# Substitutions in a nanobody modeled against a probable nicotinate-nucleotide adenylyltransferase

The target is a probable nicotinate-nucleotide adenylyltransferase from Nitriliruptoria.

Target sequence: MPARVGLLGGTFDPPHLGHLVVAESARVDLGLDEVRLLVAGDPWMKRTVGAPAHRVAMTRAAVAEDPHLSVDVRETARDGPTYTAQTLADLHADEPGTRWTFLLGADAVAALEQWHRPDDALAAAAFVAVTRPGHELHVAPRFADRVERLEVPRLEISSTDLRARYASGRSTRYLVPEAVDRYVRDHRLYVE

Starting nanobody, numbered sequentially rather than by an antibody scheme: QVQLVESGGGLVQAGGSLRLSCAASGRNLSDYTIGWFRQAPGKEREFVAAIRWSDGITYYADSVKGRFTISRDNAKNTVYLQMNSLKPEDTAVYYCAARREDLLFSLGEEGFPYWGQGTQVTVSS

Co-folded model of the target and the binder:
Amino acid sequence: MPARVGLLGGTFDPPHLGHLVVAESARVDLGLDEVRLLVAGDPWMKRTVGAPAHRVAMTRAAVAEDPHLSVDVRETARDGPTYTAQTLADLHADEPGTRWTFLLGADAVAALEQWHRPDDALAAAAFVAVTRPGHELHVAPRFADRVERLEVPRLEISSTDLRARYASGRSTRYLVPEAVDRYVRDHRLYVE
Amino acid sequence: QVQLVESGGGLVQAGGSLRLSCAASGRNLSDYTIGWFRQAPGKEREFVAAIRWSDGITYYADSVKGRFTISRDNAKNTVYLQMNSLKPEDTAVYYCAARREDLLFSLGEEGFPYWGQGTQVTVSS
Repeated sequence: MPARVGLLGGTFDPPHLGHLVVAESARVDLGLDEVRLLVAGDPWMKRTVGAPAHRVAMTRAAVAEDPHLSVDVRETARDGPTYTAQTLADLHADEPGTRWTFLLGADAVAALEQWHRPDDALAAAAFVAVTRPGHELHVAPRFADRVERLEVPRLEISSTDLRARYASGRSTRYLVPEAVDRYVRDHRLYVE
Repeated sequence: QVQLVESGGGLVQAGGSLRLSCAASGRNLSDYTIGWFRQAPGKEREFVAAIRWSDGITYYADSVKGRFTISRDNAKNTVYLQMNSLKPEDTAVYYCAARREDLLFSLGEEGFPYWGQGTQVTVSS
């Protein structure tokens, strides 16, 4: 049986329970063997990575106790621009027996026509749009039968609000995993 | 949703300067990163600079570092790209783009669902 692996891309700055709930809900409901948190590798990441990348370390801490969740850092190591079509091609080359599922949100689905080589990306993986119950999903007509919808319990937790909480000393209890919270405090991240 | 309107493009001689503006409108702009991308004829679109609105952290492509400065004006909901020491290689259509934090996808240009219409910058030798 080929391995079935989900990919959940994000900045993870910091990662939080909202990310983990999406990852686990998708894993169970789609019958995946695992979900990898794909840490985004924007071109500007080269400028911000001089010591161990904090986003990678926090993401590893977030999933450390779950044997079904893992971290993929290939985009952070890549020179130049990062495109999902290329990332999926590289994954297929490295793990040719694996069936990939790419998990994305409604805003990303709505912009799919603007992606670099979107047809190549859609050919390389199953695309699943994760949504809140009762929310509409807008997919360009030419992609409508290529994107599956999945309703998950989506929490209203954001990394932006969390960074503001750390800067102001407000509680983050129950919004981030304890290991992530400890890492943030130990490294004095997000404080002014 | 976020709407973006660029301005300030034009023709400038090599070694000159130009300032681009990106007027942003929408709710909760502090949840966004605003970036500049450019596309020269026959080339793929490439990242230029970005600023995270919430804390002002800035990012630059290596090709523009030291010459370009991105900044924001919270009162005017506007992001600026100050371009100094311009070279003919900087000639391109410049696009302002916006992304919400926590979008579930790869970052690059695919991570920016909201785009302006672009403004032409031409650097003559």

All structures and effects on binding described here are computed predictions, and none has been tested experimentally.

## Asp102→Gln and Leu104→Tyr

In the binder's CDR3 loop, Asp102 hydrogen-bonded to target Ser159, and Leu104 rested against target Leu8 and Val22. Replacing both was predicted to be deleterious relative to the starting design, which remained the reference. The variant could not be placed reliably on the target. Glutamine removes a charge and tyrosine adds bulk, and either might have disturbed the fit.

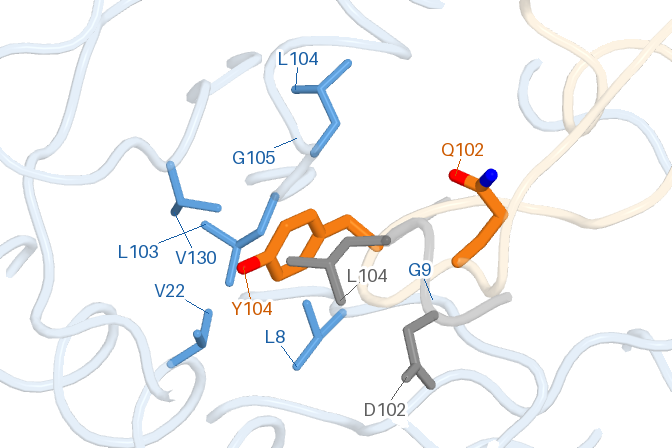
Leu104→Tyr and Asp102→Gln with target Leu8, Gly9 and Val22; in close-ups, old side chains are gray, new ones orange and target residues blue. Throughout, dashed lines are the polar contacts of just the one model drawn; the text goes by what most predictions agree on, which may be fewer bonds.

## Gly108→Leu

The backbone of CDR3 Gly108 formed a hydrogen bond with target Asp42. Leucine here was predicted to be strongly deleterious, and no dependable binding mode emerged. The loop may need glycine's backbone freedom, or may simply lack room for a large side chain.

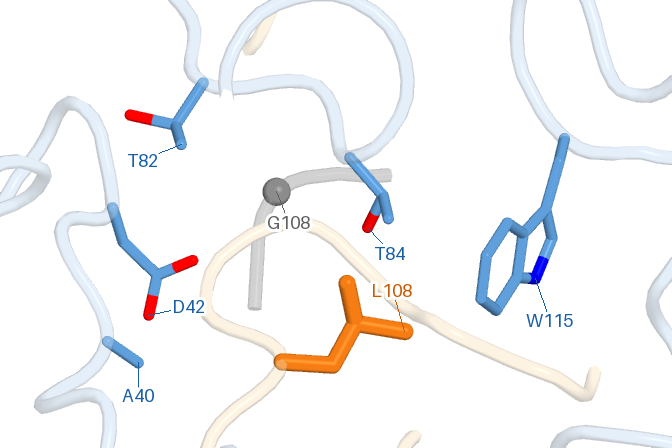
Gly108→Leu, overlaid on the reference pose, with target Ala40, Asp42 and Thr82.

## Asp55→Tyr and Tyr59→Met

In CDR2, Asp55 had no consistent partner, while Tyr59 lay against target Trp44. The prediction for this pair was strongly deleterious, with the binder's position left uncertain. Losing an aromatic neighbor for Trp44 could have mattered, but so could the change at 55.

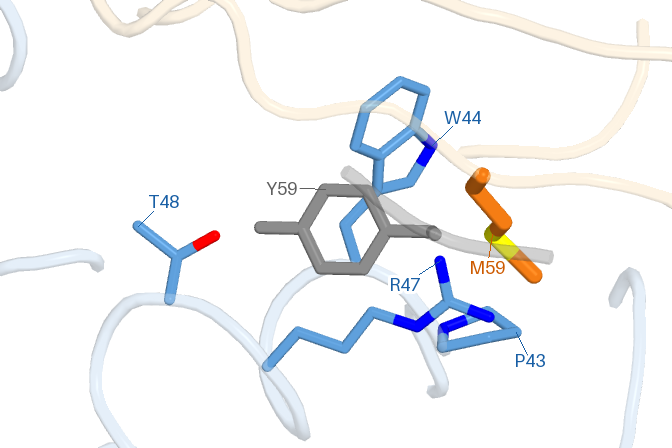
Tyr59→Met with target Pro43, Trp44 and Arg47.

## Leu104→Pro and Glu109→Val

Binder Leu104 contacted target Leu8 and Val22, and Glu109, also in CDR3, leaned on target Tyr83. Together these substitutions were predicted to be neutral, so the reference stood. The binder shifted: Pro104 met target Gly9, and Val109 only grazed target Gln114. Binder Arg99 lost its hydrogen bond to target Thr11, but new contacts with target Pro43 and Thr82 may have compensated.

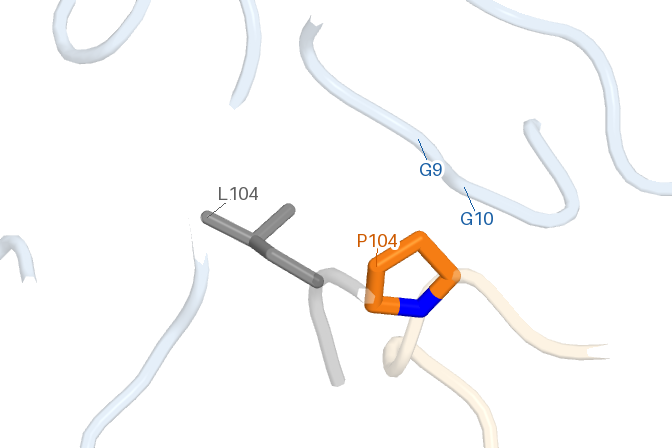
Leu104→Pro with target Gly9 and Gly10, the old binder overlaid on the new pose.

## Phe105→Tyr, Leu107→Glu and Phe112→Ile

Within CDR3, Phe105 touched target Ala108 and made a backbone hydrogen bond with target Gly9. Leu107 sat against target Ala40 and Asp42, and Phe112 against target Trp44. This variant was predicted to be strongly deleterious and yielded no trustworthy complex. A glutamate near Asp42 could be repelled, although the individual effects cannot be separated.

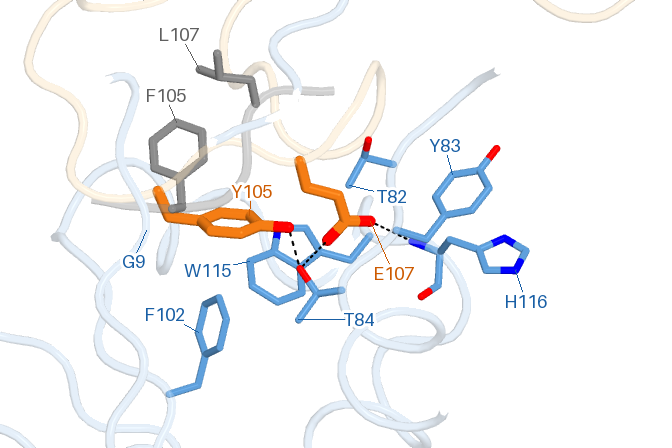
Phe105→Tyr and Leu107→Glu with target Gly9, Thr84, Phe102 and Trp115.

## Phe105→Gln and Tyr114→His

Binder Phe105 engaged target Gly9 and Ala108, while CDR3 Tyr114 just reached target Asp107. The predicted effect of replacing them was neutral, and neither change was kept. Gln105 brushed target Gly9 and Gly10, and His114 stayed marginally in touch with Asp107. The phenyl ring at 105 thus appeared dispensable.

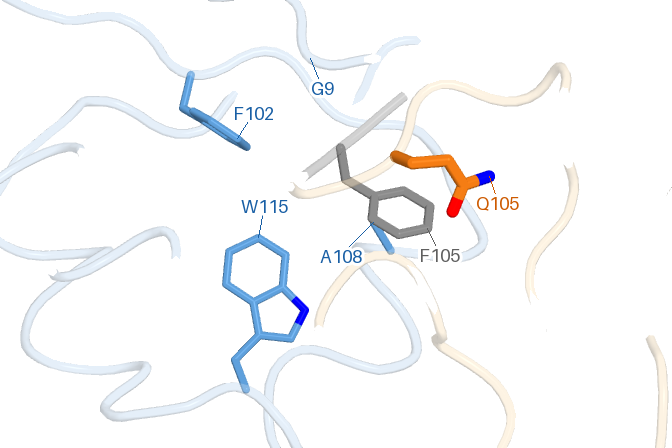
Phe105→Gln with target Gly9, Phe102, Ala108 and Trp115.

## Asp55→Phe

Binder Asp55, which lacked a stable target contact, was now changed alone. Phenylalanine was predicted to be strongly deleterious, leaving no well-defined complex. The contacts do not explain this. Both aromatic replacements at 55 fared badly, so perhaps aspartate supports the CDR2 turn or suits the charge of nearby target Arg163.

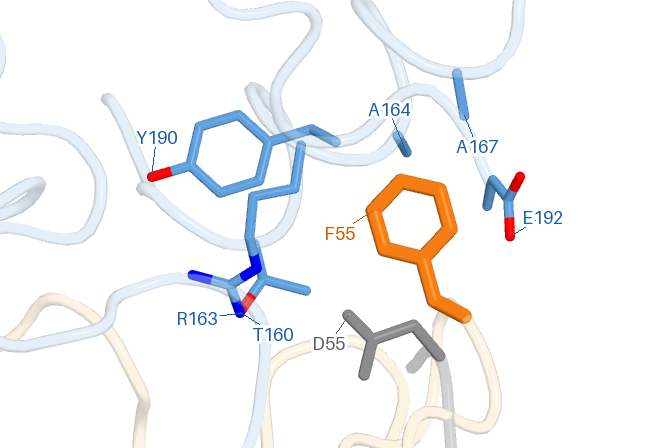
Asp55→Phe with target Thr160, Arg163, Ala164 and Tyr190.

## Glu110→Asp

CDR3 Glu110 nestled among target Tyr83, Thr84 and Trp115, hydrogen-bonding to the side chain and backbone of Thr84. Shortening it was predicted to be beneficial, and this variant became the reference. Asp110 kept those hydrogen bonds and added one to the backbone of target His116, while binder Ser106 gained contact with target Phe102. The shorter, less flexible side chain probably held its carboxylate in a better position.

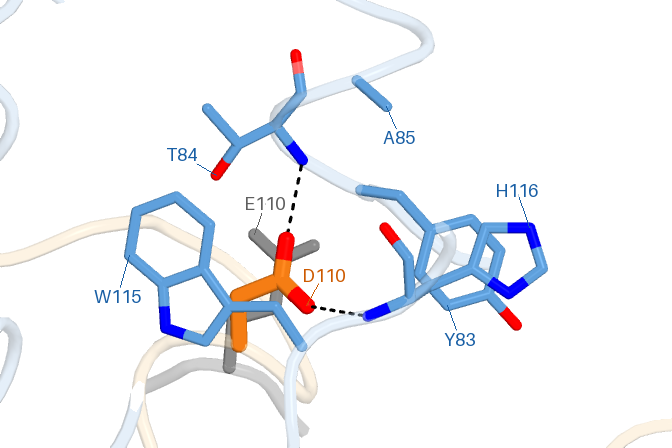
Glu110→Asp with target Tyr83, Thr84, Trp115 and His116.

## Arg99→Val

In the new reference, CDR3 Arg99 formed a salt bridge with target Asp42 and lay along target Trp44. Valine was predicted to be strongly deleterious. It made no lasting contact, and binder Tyr114 also lost a hydrogen bond to target Asp107. A short, uncharged side chain presumably could not replace arginine's reach or charge.

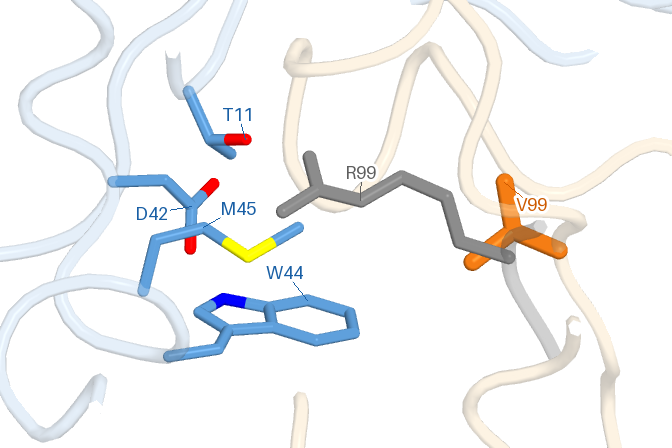
Arg99→Val with target Thr11, Asp42, Trp44 and Met45.

## Phe105→Gly and Leu107→Ile

Binder Phe105 now rested on target Ala108, and Leu107 on target Ala40 and Glu75. The pair was predicted to be beneficial and was carried forward. Gly105 formed a backbone hydrogen bond with target Gly9, and Ile107 settled among target Leu38, Glu75, Thr82, Thr84 and Phe102. The backbone of binder Glu109 also bonded to that of Thr82. Removing the ring may have let the loop seat more closely, though neither substitution was tested alone.

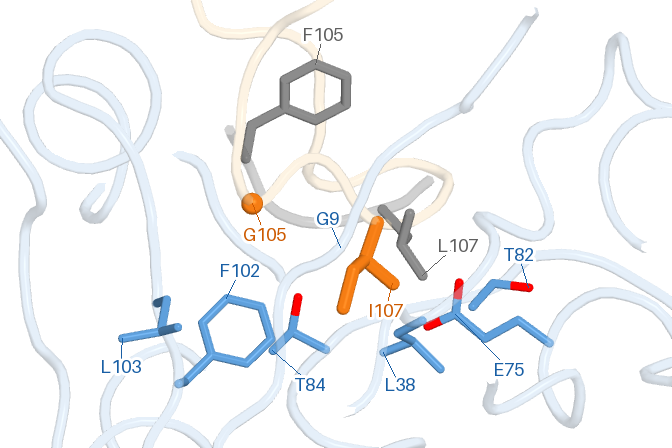
Leu107→Ile and Phe105→Gly with target Gly9, Leu38, Glu75, Thr84 and Phe102.

## Leu103→Tyr and Ser106→Ala

CDR3 Leu103 contacted target Asp107 and Ala108, while Ser106 skimmed target Gly9, Gly10 and Ala40. Predicted to be beneficial, this variant became the next reference. Tyr103 lay against target Gly10 and Ala106 against target Trp115. Binder Ile107 gained contact with target Tyr83 and a backbone hydrogen bond to target Thr84. Glycine leaves a flat surface that can suit an aromatic ring, but the gain may instead have come from the resettled loop.

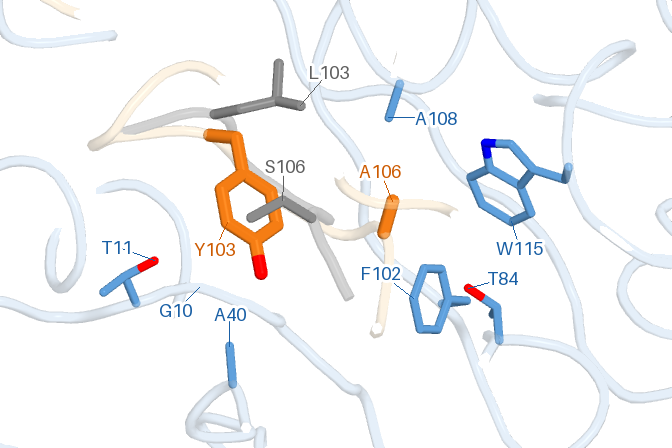
Leu103→Tyr and Ser106→Ala with target Gly10, Ala40, Ala108 and Trp115.

## Ser30→Phe and Asp110→Tyr

CDR1 Ser30 only approached target Thr160, whereas binder Asp110 hydrogen-bonded to target Thr84 and His116. This combination was predicted to be deleterious. Phe30 made firmer contact with Thr160, but Tyr110 merely grazed target Trp44 and Pro81, and binder Ile107 lost part of its packing. Losing the carboxylate's hydrogen bonds was the likelier cause.

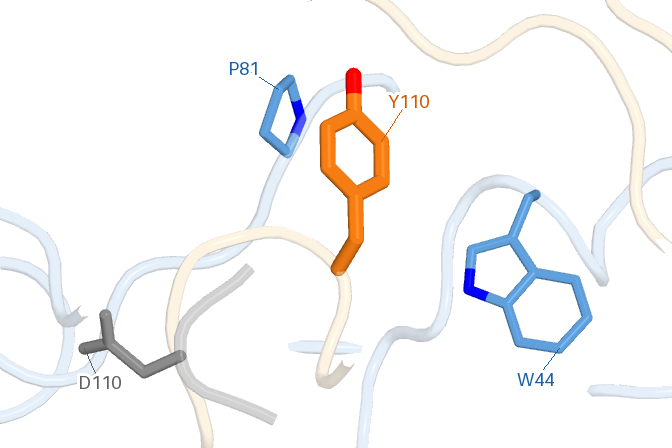
Asp110→Tyr with target Trp44 and Pro81, the old binder overlaid on the new pose.

## Glu101→Arg and Gly105→Ser

CDR3 Glu101 formed a salt bridge with target Arg163, and binder Gly105 bonded to the backbone of target Gly9. A strongly deleterious effect was predicted, with no reliable placement of the binder. Charge reversal beside Arg163 plausibly caused repulsion, although serine may also have hindered a loop now arranged around glycine.

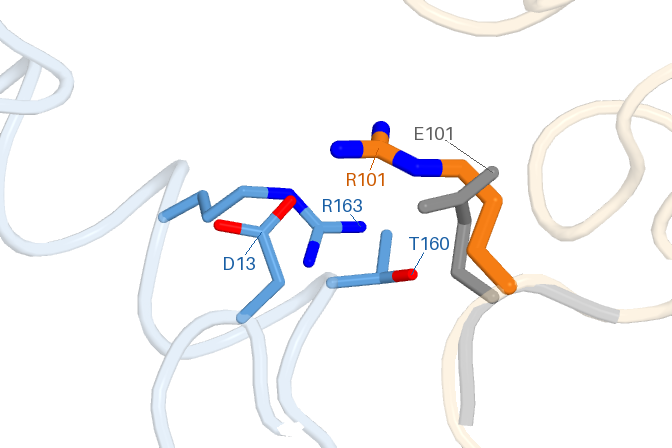
Glu101→Arg with target Asp13, Thr160 and Arg163.

## Leu104→Pro and Asp110→Glu

Binder Leu104 touched target Leu8 and bonded to the backbone of target Gly105, while Asp110 held target Thr84 and His116. The variant was predicted to be deleterious. Both new residues preserved those contacts, but binder Ile107 lost its contact with target Tyr83 and its hydrogen bond to Thr84. Proline had been tolerated in an earlier pair and aspartate had outperformed glutamate, so the longer acid was the more likely cause.

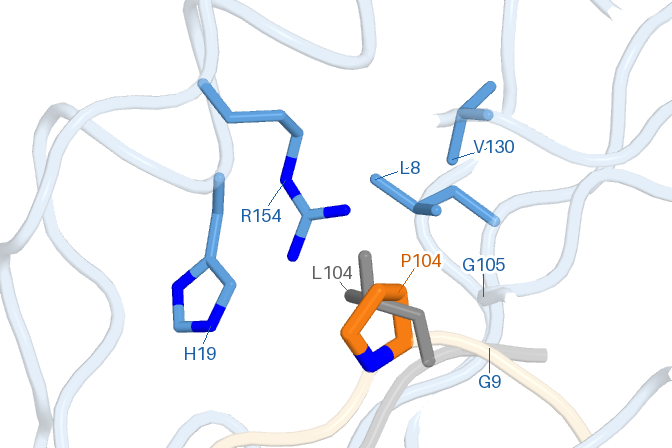
Leu104→Pro with target Leu8, Gly9, Gly105 and Val130.

## Tyr59→Phe and Ile107→Leu

Binder Tyr59 lay against target Trp44, and Ile107 sat among target Leu38, Glu75, Tyr83, Thr84 and Phe102. These conservative changes were predicted to be neutral and were not retained. Phe59 kept Trp44 and added target Met45, while Leu107 traded Tyr83 and Phe102 for target Thr87. Both sites seemed to accept a similar hydrophobic side chain.

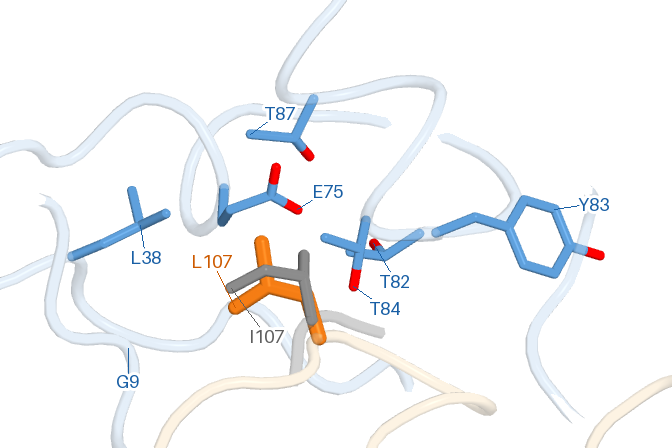
Ile107→Leu with target Leu38, Glu75, Tyr83, Thr84 and Thr87.

## Ala106→Gly, Glu109→Leu and Pro113→Ala

Binder Ala106 rested on target Trp115. Glu109 had only slight contact with target Thr82, as did CDR3 Pro113 with target Asp107, Ala111 and Gln114. The three substitutions were predicted to be beneficial and formed the new reference.

Leu109 fitted against target Pro81 and Tyr83, with a backbone hydrogen bond to Thr82. Ala113 met Asp107, and Gly106 made only light contacts. Binder Phe37 and Phe112 also reached target Pro43. Leucine suits the nonpolar rings of proline and tyrosine, though its share of the gain was not isolated.

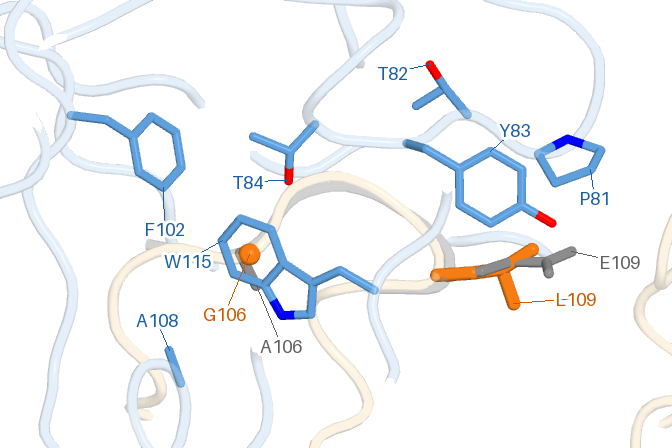
Glu109→Leu and Ala106→Gly with target Pro81, Thr82, Tyr83 and Trp115.

## Arg100→Ile, Gly106→Ala and Leu109→Ala

CDR3 Arg100 formed a salt bridge with target Asp107, despite lying near the like-charged target Arg154. Binder Gly106 lightly touched target Thr84, Phe102 and Trp115, and Leu109 covered target Pro81 and Tyr83. Changing all three was predicted to be deleterious.

Ala106 regained its packing with Trp115, but Ile100 could not form the salt bridge and Ala109 lost Pro81. Some binder contacts with target Pro43 and Trp44 also disappeared. The losses at 100 and 109 may both have contributed.

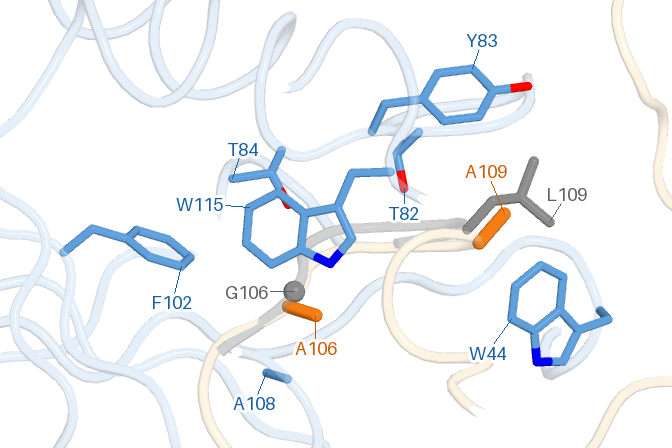
Leu109→Ala and Gly106→Ala with target Thr82, Tyr83, Phe102 and Trp115.

## The final design

The best design carried Leu103→Tyr, Phe105→Gly, Ser106→Gly, Leu107→Ile, Glu109→Leu, Glu110→Asp and Pro113→Ala, all in CDR3. It was predicted to be a large improvement on the start, with a confidently modeled interface.

Final sequence: QVQLVESGGGLVQAGGSLRLSCAASGRNLSDYTIGWFRQAPGKEREFVAAIRWSDGITYYADSVKGRFTISRDNAKNTVYLQMNSLKPEDTAVYYCAARREDYLGGIGLDGFAYWGQGTQVTVSS

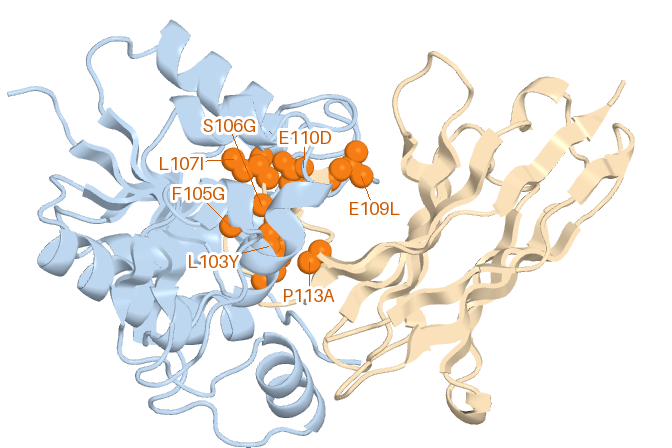
The final complex, with the target pale blue, the binder pale orange and side chains that differ from the start shown as orange spheres.

## What the predictions favor for this target

The predictions favor a closely seated CDR3 flanked by complementary charges. Binder Arg99 pairs with target Asp42, Arg100 with target Asp107, and Glu101 with target Arg163. Binder Asp102 hydrogen-bonds to target His16, His19 and Ser159, and a short acid at 110 reaches target Thr84 and His116. Of these, only 99 and 110 were tested individually.

Hydrophobic side chains are favored at binder 104 near target Leu8 and Val22, at 107 near target Leu38 and Phe102, and at 109 near target Pro81 and Tyr83. The best models had Tyr103 against target Gly10, glycine at 105 and 108, and small residues at 106 and 113. Aromatic binder residues at 37, 47, 59 and 112 surround target Pro43 and Trp44.

The clearest changes to avoid are bulk at binder 108, an aromatic residue at 55, and loss of Arg99. With less certainty, the predictions also argue against a positive charge at 101, a negative charge at 107, and anything larger than aspartate at 110.